Q: The target is a putative monooxygenase from Pseudomonadota, possibly a single domain: MPKPHTVIVVLEARAGKEQALASGLKAVVKPSRSEDTCLEYRLHQNSDNPTQFVLYEQWESREKYQEQFTKLIL

The starting antibody Fv is: VH: QVQLVQSGGEVKKPGASVKVSCKASGYTEGALFTSWVRQAPGQGLEWMGWIAIVTGFIKYAQKVQGRVSMTIDTHTSTANMELRSLRSDDTAVYYCAKSFAEDDDDDYDNGMQVWGQGTTVTVSS VL: DVVMTQSPLSLPVTLGQPASISCRSSQSLLDDDGNTYLSWFQQRPGQSPRRLIYKVSNRSSGVPDRFSGSGSGTDFTLKISRVEAEDVGVYYCMQNNPKPITFGGGTKVEIK

Computed backbone of the complex, before any changes:
């Protein structure tokens, strides 16, 4: 069995932008879970500090995790 | 009000590439996805792919997989779609569209609420 | 891929009369979360598409109440209660789960 690749992403919204970040993160949960190579994809928001979010992800491999993204020009 | 303004129409030869830009003006906070849809002359709508704006997660339609690249420049609020190795059946109007959440409880909705004016790409020899 | 089949392909209507457009999917669109991600778009001649309905029956902002959507599973309907001249155009259904996103072939609404 290939070793699963676990990813924990910690994100913090700028003040006043909590809802925009929450909406953007929520919107990718279902598409990410639908990928054949995605084993787990969970979004958490800190109820005591709503600017803080955590994504818990598990993928079949690091390579499969990396294949899911385009370049964003920041 | 958000408006999407696309780059001008183009005439290309087979084998060339085209890059269509889509610039958002107005308040774009809360945009979830940018999608690309094309429409050949006299035909229906064909989805080409989308990008999740916050994460960069993408999906391309299988028909164009390997020939298409989609990017977003958040500084300029501009999305770009490049289609390579053009063929005559790529002649179409190319639209960009943006999805927004309908309310705070919407967990998923790639609904394409706002559309650009379209960019005509003609591929002929 | 989910095939979305619209009928009729062409719909001549009389002003002021009702119109009904059917969209059928090749598999159930009911998602595990209990939602159905079925939308309707209108494309007037020479214009970009405009979303009318999302999640089967919700009207988008600014859409007149003469437009309504209904259906479940594999069968969906867009109704126009009283057709106006501005309603001329092509109407498309779209599903956006299950993947990939697919559109119906379109229904052209014309005034008789």
């Amino acid at each position: 069995m290939p070793k699963p690749h676990t990813v924990i992403v910690v994100l913090e919204a700028r003040a006043g932008k909590e809802q925009a970040l929450a909406s953007g993160l929520k919107a990718v949960v279902k598409p990410s879970r639908s990928e054949d190579t995605c084993l787990e994809y969970r979004l958490h928001q800190n109820s005591d500090n709503p600017t803080q979010f955590v994504l818990y992800e598990q993928w079949e491999s690091r390579e499969k995790y990396q294949e899911q993204f385009t370049k964003l020009i920041l | 009000q958000v408006q999407l303004v696309q780059s001008g129409g183009e005439v290309k030869k087979p084998g060339a590439s085209v890059k269509v830009s889509c610039k958002a003006s107005g308040y774009t906070e809360g945009a979830l996805f940018t999608s690309w849809v094309r429409q050949a002359p006299g035909q229906g709508l064909e989805w080409m792919g989308w990008i999740a704006i916050v994460t960069g997660f993408i999906k391309y339609a299988q028909k164009v997989q390997g020939r298409v690249s989609m990017t977003i420049d958040t500084h300029t609020s501009t999305a770009n779609m490049e289609l390579r190795s053009l063929r005559s059946d790529d002649t179409a109007v190319y639209y960009c569209a943006k999805s927004f959440a309908e309310d705070d409880d919407d967990d998923y909705d790639n609904g394409m609420q706002v559309w650009g004016q379209g960019t005509t790409v003609t591929v002929s020899s | 891929d989910v095939v979305m089949t619209q009928s009729p392909l062409s719909l001549p209507v009389t002003l002021g009369q009702p119109a009904s457009i059917s969209c059928r999917s090749s598999q159930s669109l009911l998602d595990d979360d209990g939602n159905t991600y079925l939308s309707w778009f209108q494309q007037r001649p020479g214009q970009s598409p405009r979303r009318l309905i999302y999640k089967v029956s919700n009207r988008s902002s600014g859409v007149p109440d003469r437009f309504s959507g209904s259906g479940s599973g594999t069968d969906f309907t867009l109704k126009i209660s009283r057709v106006e001249a501005e309603d001329v155009g092509v109407y498309y259904c779209m599903q956006n789960n299950p993947k990939p996103i697919t559109f119906g072939g379109g229904t052209k609404v014309e005034i008789k």

Where do they meet?

A: VH CDR-H2 lies between the helical stretch around G24–S32 and the segment Q68–T70, where it makes backbone hydrogen bonds. CDR-H1 covers S23 and A27, CDR-H3 reaches K30 and P31, and VL aspartates pair with K30. Numbering is sequential along each chain; binder residues carry VH or VL, and unmarked residues are the target's. All structures and outcomes here are computed, not measured.

Q: What do VH I51→P and T55→Y do in CDR-H2?

A: They are predicted to impair binding severely. Originally VH I51 rests on T70 and VH T55 grazes L25 and V28; the mutant has no reliable pose. Proline may distort the backbone, or tyrosine may not fit.

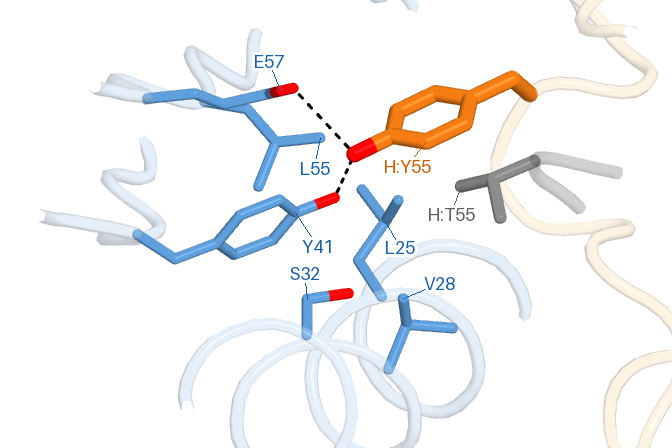
VH T55→Y near L25, V28 and Y41, with the old side chain gray, the new one orange and target residues blue. Only one of the repeated predictions is pictured each time, with dashes for its possible hydrogen bonds; a bond that most other predictions lack is treated as absent in the text.

Q: What about VH F57→R with A101→D, in CDR-H2 and CDR-H3?

A: The predicted effect is strongly positive, and this becomes the baseline. VH F57 only packed, against P31, S32, E35 and Q68. Arginine lies along V28, Q68 and F69 while hydrogen bonding to S32 and to Q68's side chain and backbone, apparently suiting a partly greasy, partly polar site. VH D101 hydrogen bonds to S23, where alanine made no lasting contact. Either mutation or both may be responsible.

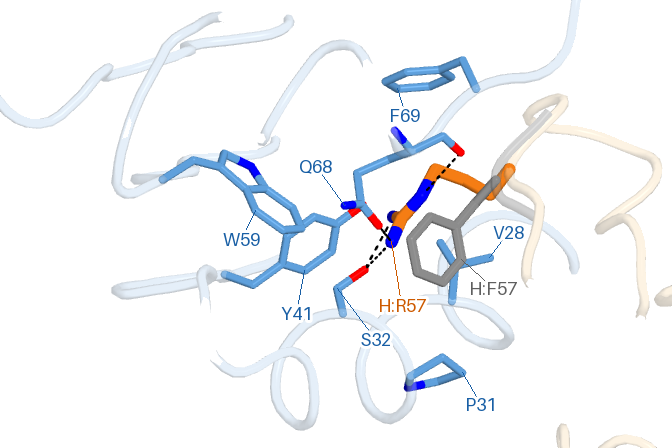
VH F57→R among V28, S32, Q68 and F69.

Q: Next, VH R57→M, S99→T and Y108→G?

A: This mutant underperforms in silico. Methionine still packs on V28 and Q68 but lacks arginine's hydrogen bonds, a likely cost. The CDR-H3 mutations alter little: VH 99 stays clear of the target, and VH 108 only brushes it.

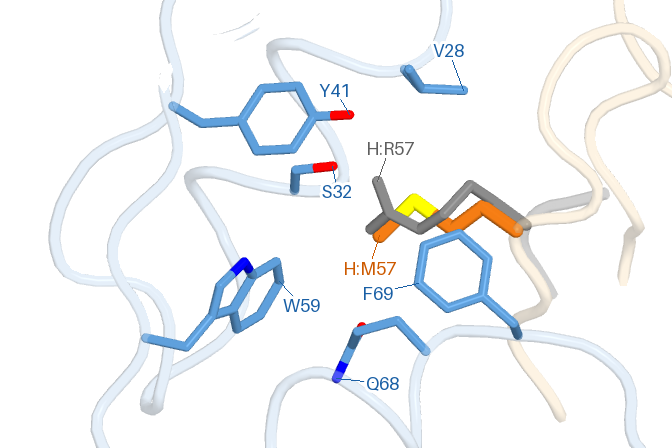
VH R57→M beside V28, S32 and Q68.

Q: And VH I51→S with T55→I?

A: Predicted binding is greatly impaired. Serine gives up the contact with T70, isoleucine presses on V28, and the pose shifts, taking VH L32 off S23 and A27. The added nonpolar contact seems a poor trade.

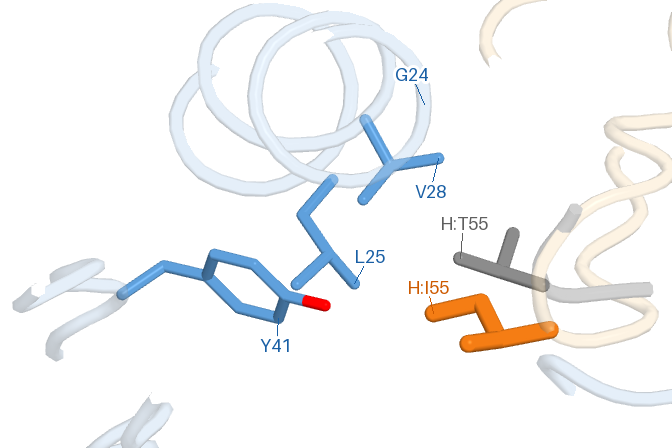
VH T55→I near G24, L25 and V28.

Q: How do VH I58→Q, VH Y108→S and VL N97→Q fare?

A: The predicted effect is negative. VH Q58 keeps isoleucine's contacts and adds a hydrogen bond to F69's backbone, VH S108 packs on A27, and VL Q97 remains peripheral. VL D31 stops packing on K30, but the contacts offer no clear explanation.

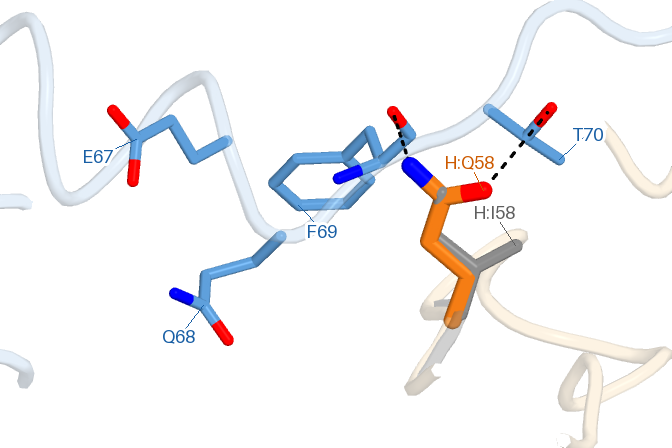
VH I58→Q alongside Q68, F69 and T70.

Q: What happens with VH I51→M, A52→H and G56→A?

A: They underperform badly in silico. Methionine retains T70, histidine hydrogen bonds to G24's backbone and packs on V28, and alanine adds L72. However, VH R57 loses its bond to Q68's backbone and VH L32 leaves S23. Extra bulk may unsettle CDR-H2 despite the new contacts.

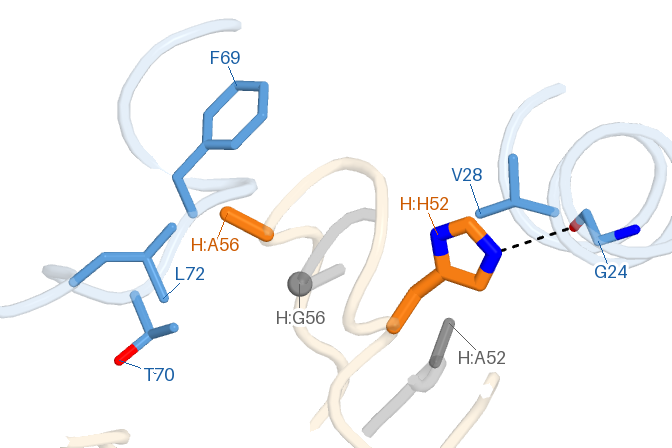
VH G56→A and A52→H near G24, V28, T70 and L72.

Q: Consider VH F33→I, VH D101→R and VL D31→E.

A: These are predicted to impair binding. In the CDR1 loops, VH I33 still meets A27 and VL E31 keeps the K30 salt bridge. VH R101 merely packs on S23, so the lost hydrogen bond is a plausible cause.

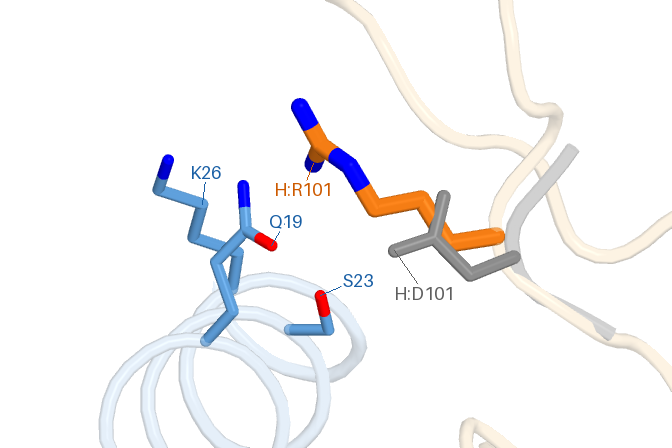
VH D101→R near Q19, S23 and K26.

Q: What of VH G56→M with VL K99→Y, in CDR-L3?

A: The mutant underperforms in silico. VH M56 preserves the backbone bond to T70, but tyrosine loses lysine's packing on S34 and E35. VH R57 swings toward Y41 and E57, abandoning V28, S32 and Q68's backbone, perhaps crowded by its larger neighbor.

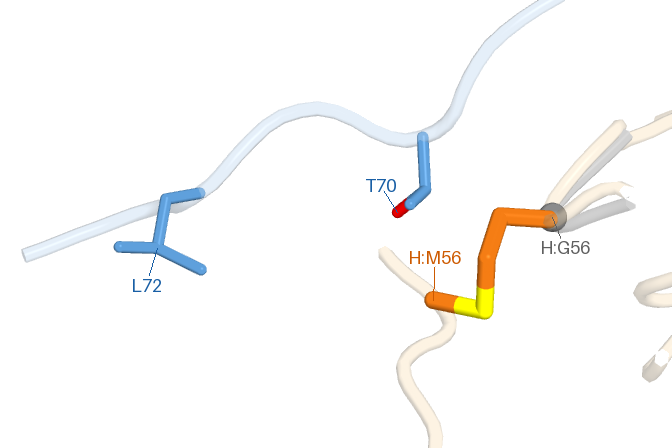
VH G56→M beside T70 and L72.

Q: Suppose VH R57→I joins D101→L?

A: The predicted effect is negative. Isoleucine packs on V28 and Q68, and leucine skims S23, but neither side chain can hydrogen bond. CDR-H2 also loosens from T70. Both positions seem to benefit from polar groups.

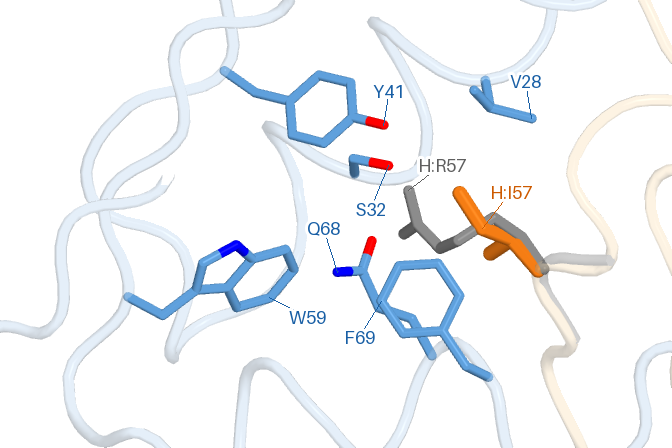
VH R57→I among V28, S32 and Q68.

Q: And VH T55→V, VH R57→G and VL D31→Y?

A: They are predicted to impair binding drastically, and no dependable pose emerges. The mutations remove a hydroxyl near V28, the arginine serving S32 and Q68, and a charge partner for K30; their shares cannot be separated.

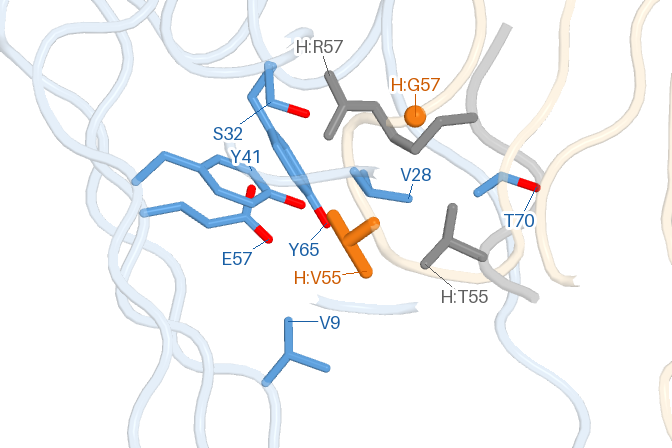
VH R57→G and T55→V near V28, S32 and Y41.

Q: How about VH I58→T, VH Y108→R and VL Y37→W?

A: The predicted effect is strongly negative. Threonine loses isoleucine's packing on F69 and T70, and VH I51 and G56 also release T70. VH R108 brings positive charge near K26, probably causing repulsion. VL W37, like the tyrosine, only grazes K30.

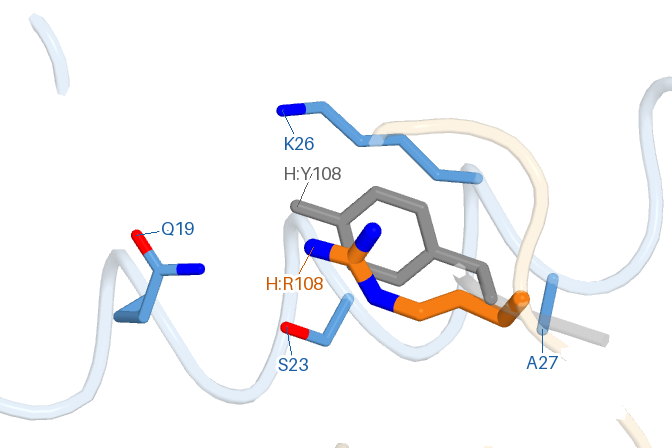
VH Y108→R near S23, K26 and A27.

Q: What comes of VH Y108→F, VL D33→E and VL K99→E?

A: Predicted binding is essentially unchanged. Phenylalanine settles more closely on S23, K26 and A27, VL E33 preserves the K30 salt bridge, and VL E99 trades S34 and E35 for P31. The mutations may be tolerated or may offset one another.

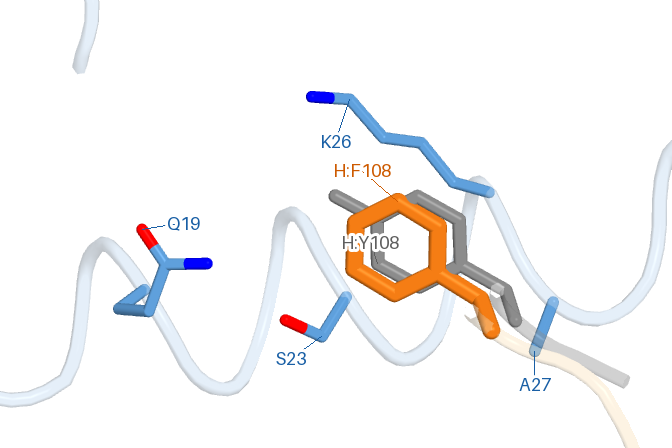
VH Y108→F against S23, K26 and A27.

Q: And VH D109→L with VL P98→A and P100→S, in the CDR3 loops?

A: This mutant outperforms in silico and becomes the baseline. None of the old residues held a steady contact. Now VH L109 and VL A98 pack on K30 and P31, and the VL A98 backbone hydrogen bonds to S34, as does VH K59. VL S100 stays away. Nonpolar groups plausibly suit the proline ring and lysine stem, and removing prolines may let CDR-L3 adjust, though no mutation is isolated.

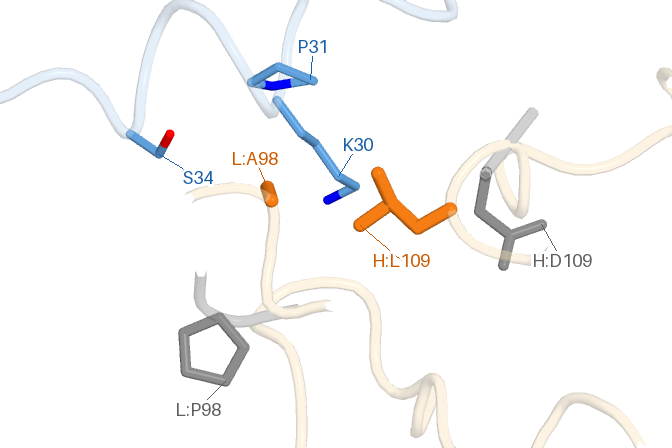
VL P98→A and VH D109→L by K30, P31 and S34, with the old binder overlaid on the new pose.

Q: What do VH A31→S, I53→T and D107→T do?

A: The predicted effect is neutral. These positions, spread across the VH CDRs, make no lasting target contact before or after.

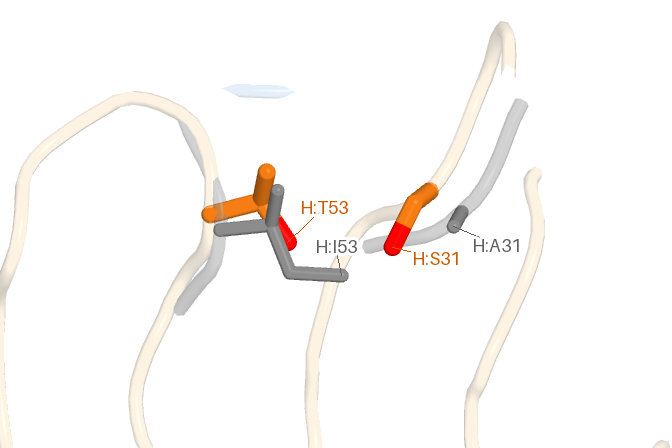
VH I53→T and A31→S, with no target residue close enough to draw.

Q: Then VH R57→L with Y108→W?

A: They are predicted to impair binding. Leucine packs on V28 and Q68 without arginine's hydrogen bonds, and VH G56 loses its bond to T70. Tryptophan moves from S23 and K26 toward K30 and P31, possibly displacing VH L109, which leaves P31.

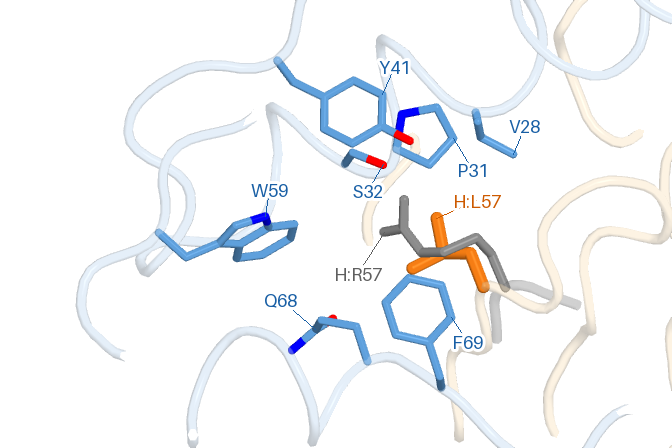
VH R57→L among V28, S32 and Q68.

Q: How do VH S99→T, VH D107→T and VL N35→D compare?

A: They match the baseline in silico, more or less. Neither threonine engages the target. VL D35, in CDR-L1, gains a K30 salt bridge, but VL D33 and VH L32 lose some packing. K30 may already have enough acidic partners.

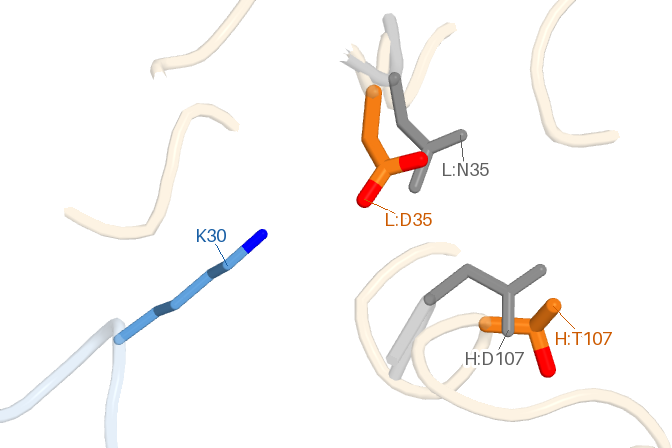
VL N35→D and VH D107→T near K30.

Q: What about VH D107→T with Y108→G?

A: Little change in binding is predicted. Glycine forfeits tyrosine's packing on S23, K26 and A27, while threonine now reaches K30. The ring seems dispensable, at least in this pairing.

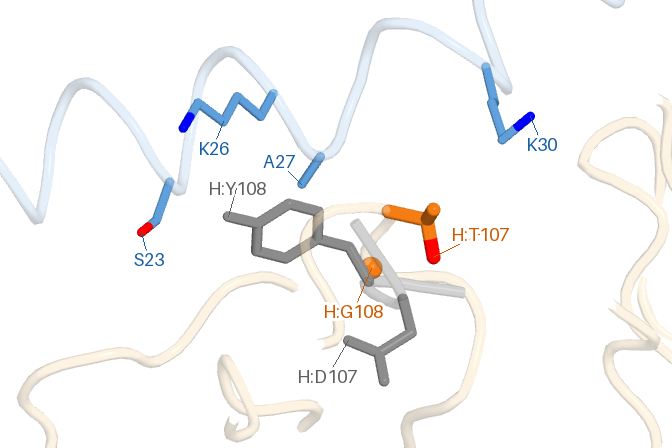
VH Y108→G and D107→T near S23, K26, A27 and K30.

Q: And VH I53→T with D107→T?

A: The predicted effect is negligible. Both positions remain off the target. Elsewhere, VH G56 loses its T70 bond and VH E29 gains a salt bridge with K17.

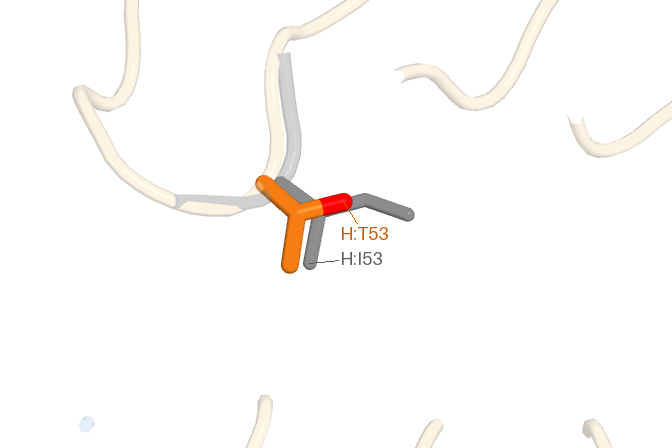
VH I53→T, with no target residue near enough to show.

Q: Which design comes out best?

A: The one carrying VH F57→R, A101→D and D109→L with VL P98→A and P100→S. It far outperforms the start in silico, and its interface is modelled with confidence.

Its sequence is: VH: QVQLVQSGGEVKKPGASVKVSCKASGYTEGALFTSWVRQAPGQGLEWMGWIAIVTGRIKYAQKVQGRVSMTIDTHTSTANMELRSLRSDDTAVYYCAKSFDEDDDDDYLNGMQVWGQGTTVTVSS VL: DVVMTQSPLSLPVTLGQPASISCRSSQSLLDDDGNTYLSWFQQRPGQSPRRLIYKVSNRSSGVPDRFSGSGSGTDFTLKISRVEAEDVGVYYCMQNNAKSITFGGGTKVEIK

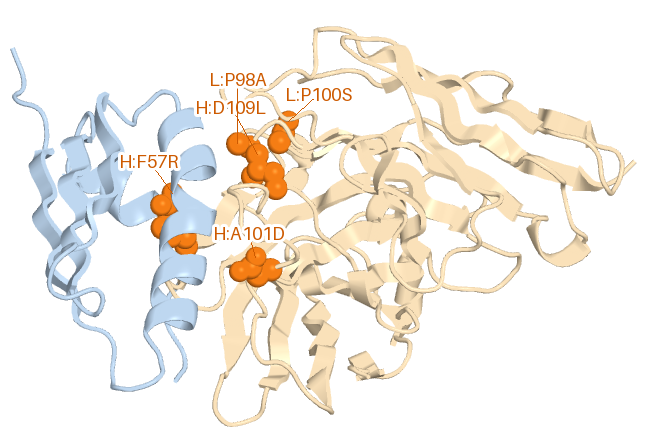
The final complex, with the target pale blue, the binder pale orange and side chains that differ from the start as orange spheres.

Q: So what does this target want from a binder?

A: The predictions favor a CDR-H2 that pairs its backbone with Q68 and T70, with isoleucines at VH 51 and 58 packing alongside. They favor arginine at VH 57, lying on V28 and hydrogen bonding to S32 and Q68, and aspartate at VH 101 for S23. Around K30 and P31, they favor acids at VL 31 and 33 and nonpolar residues at VH 109 and VL 98, with VH K59 reaching S34 and E35.

They disfavor nonpolar replacements for VH R57 and, more tentatively, added bulk at VH 52, 55 or 56 and positive charge near K26. Since the mutations come in groups, these preferences are inferences, and extra contacts alone do not guarantee better predicted binding.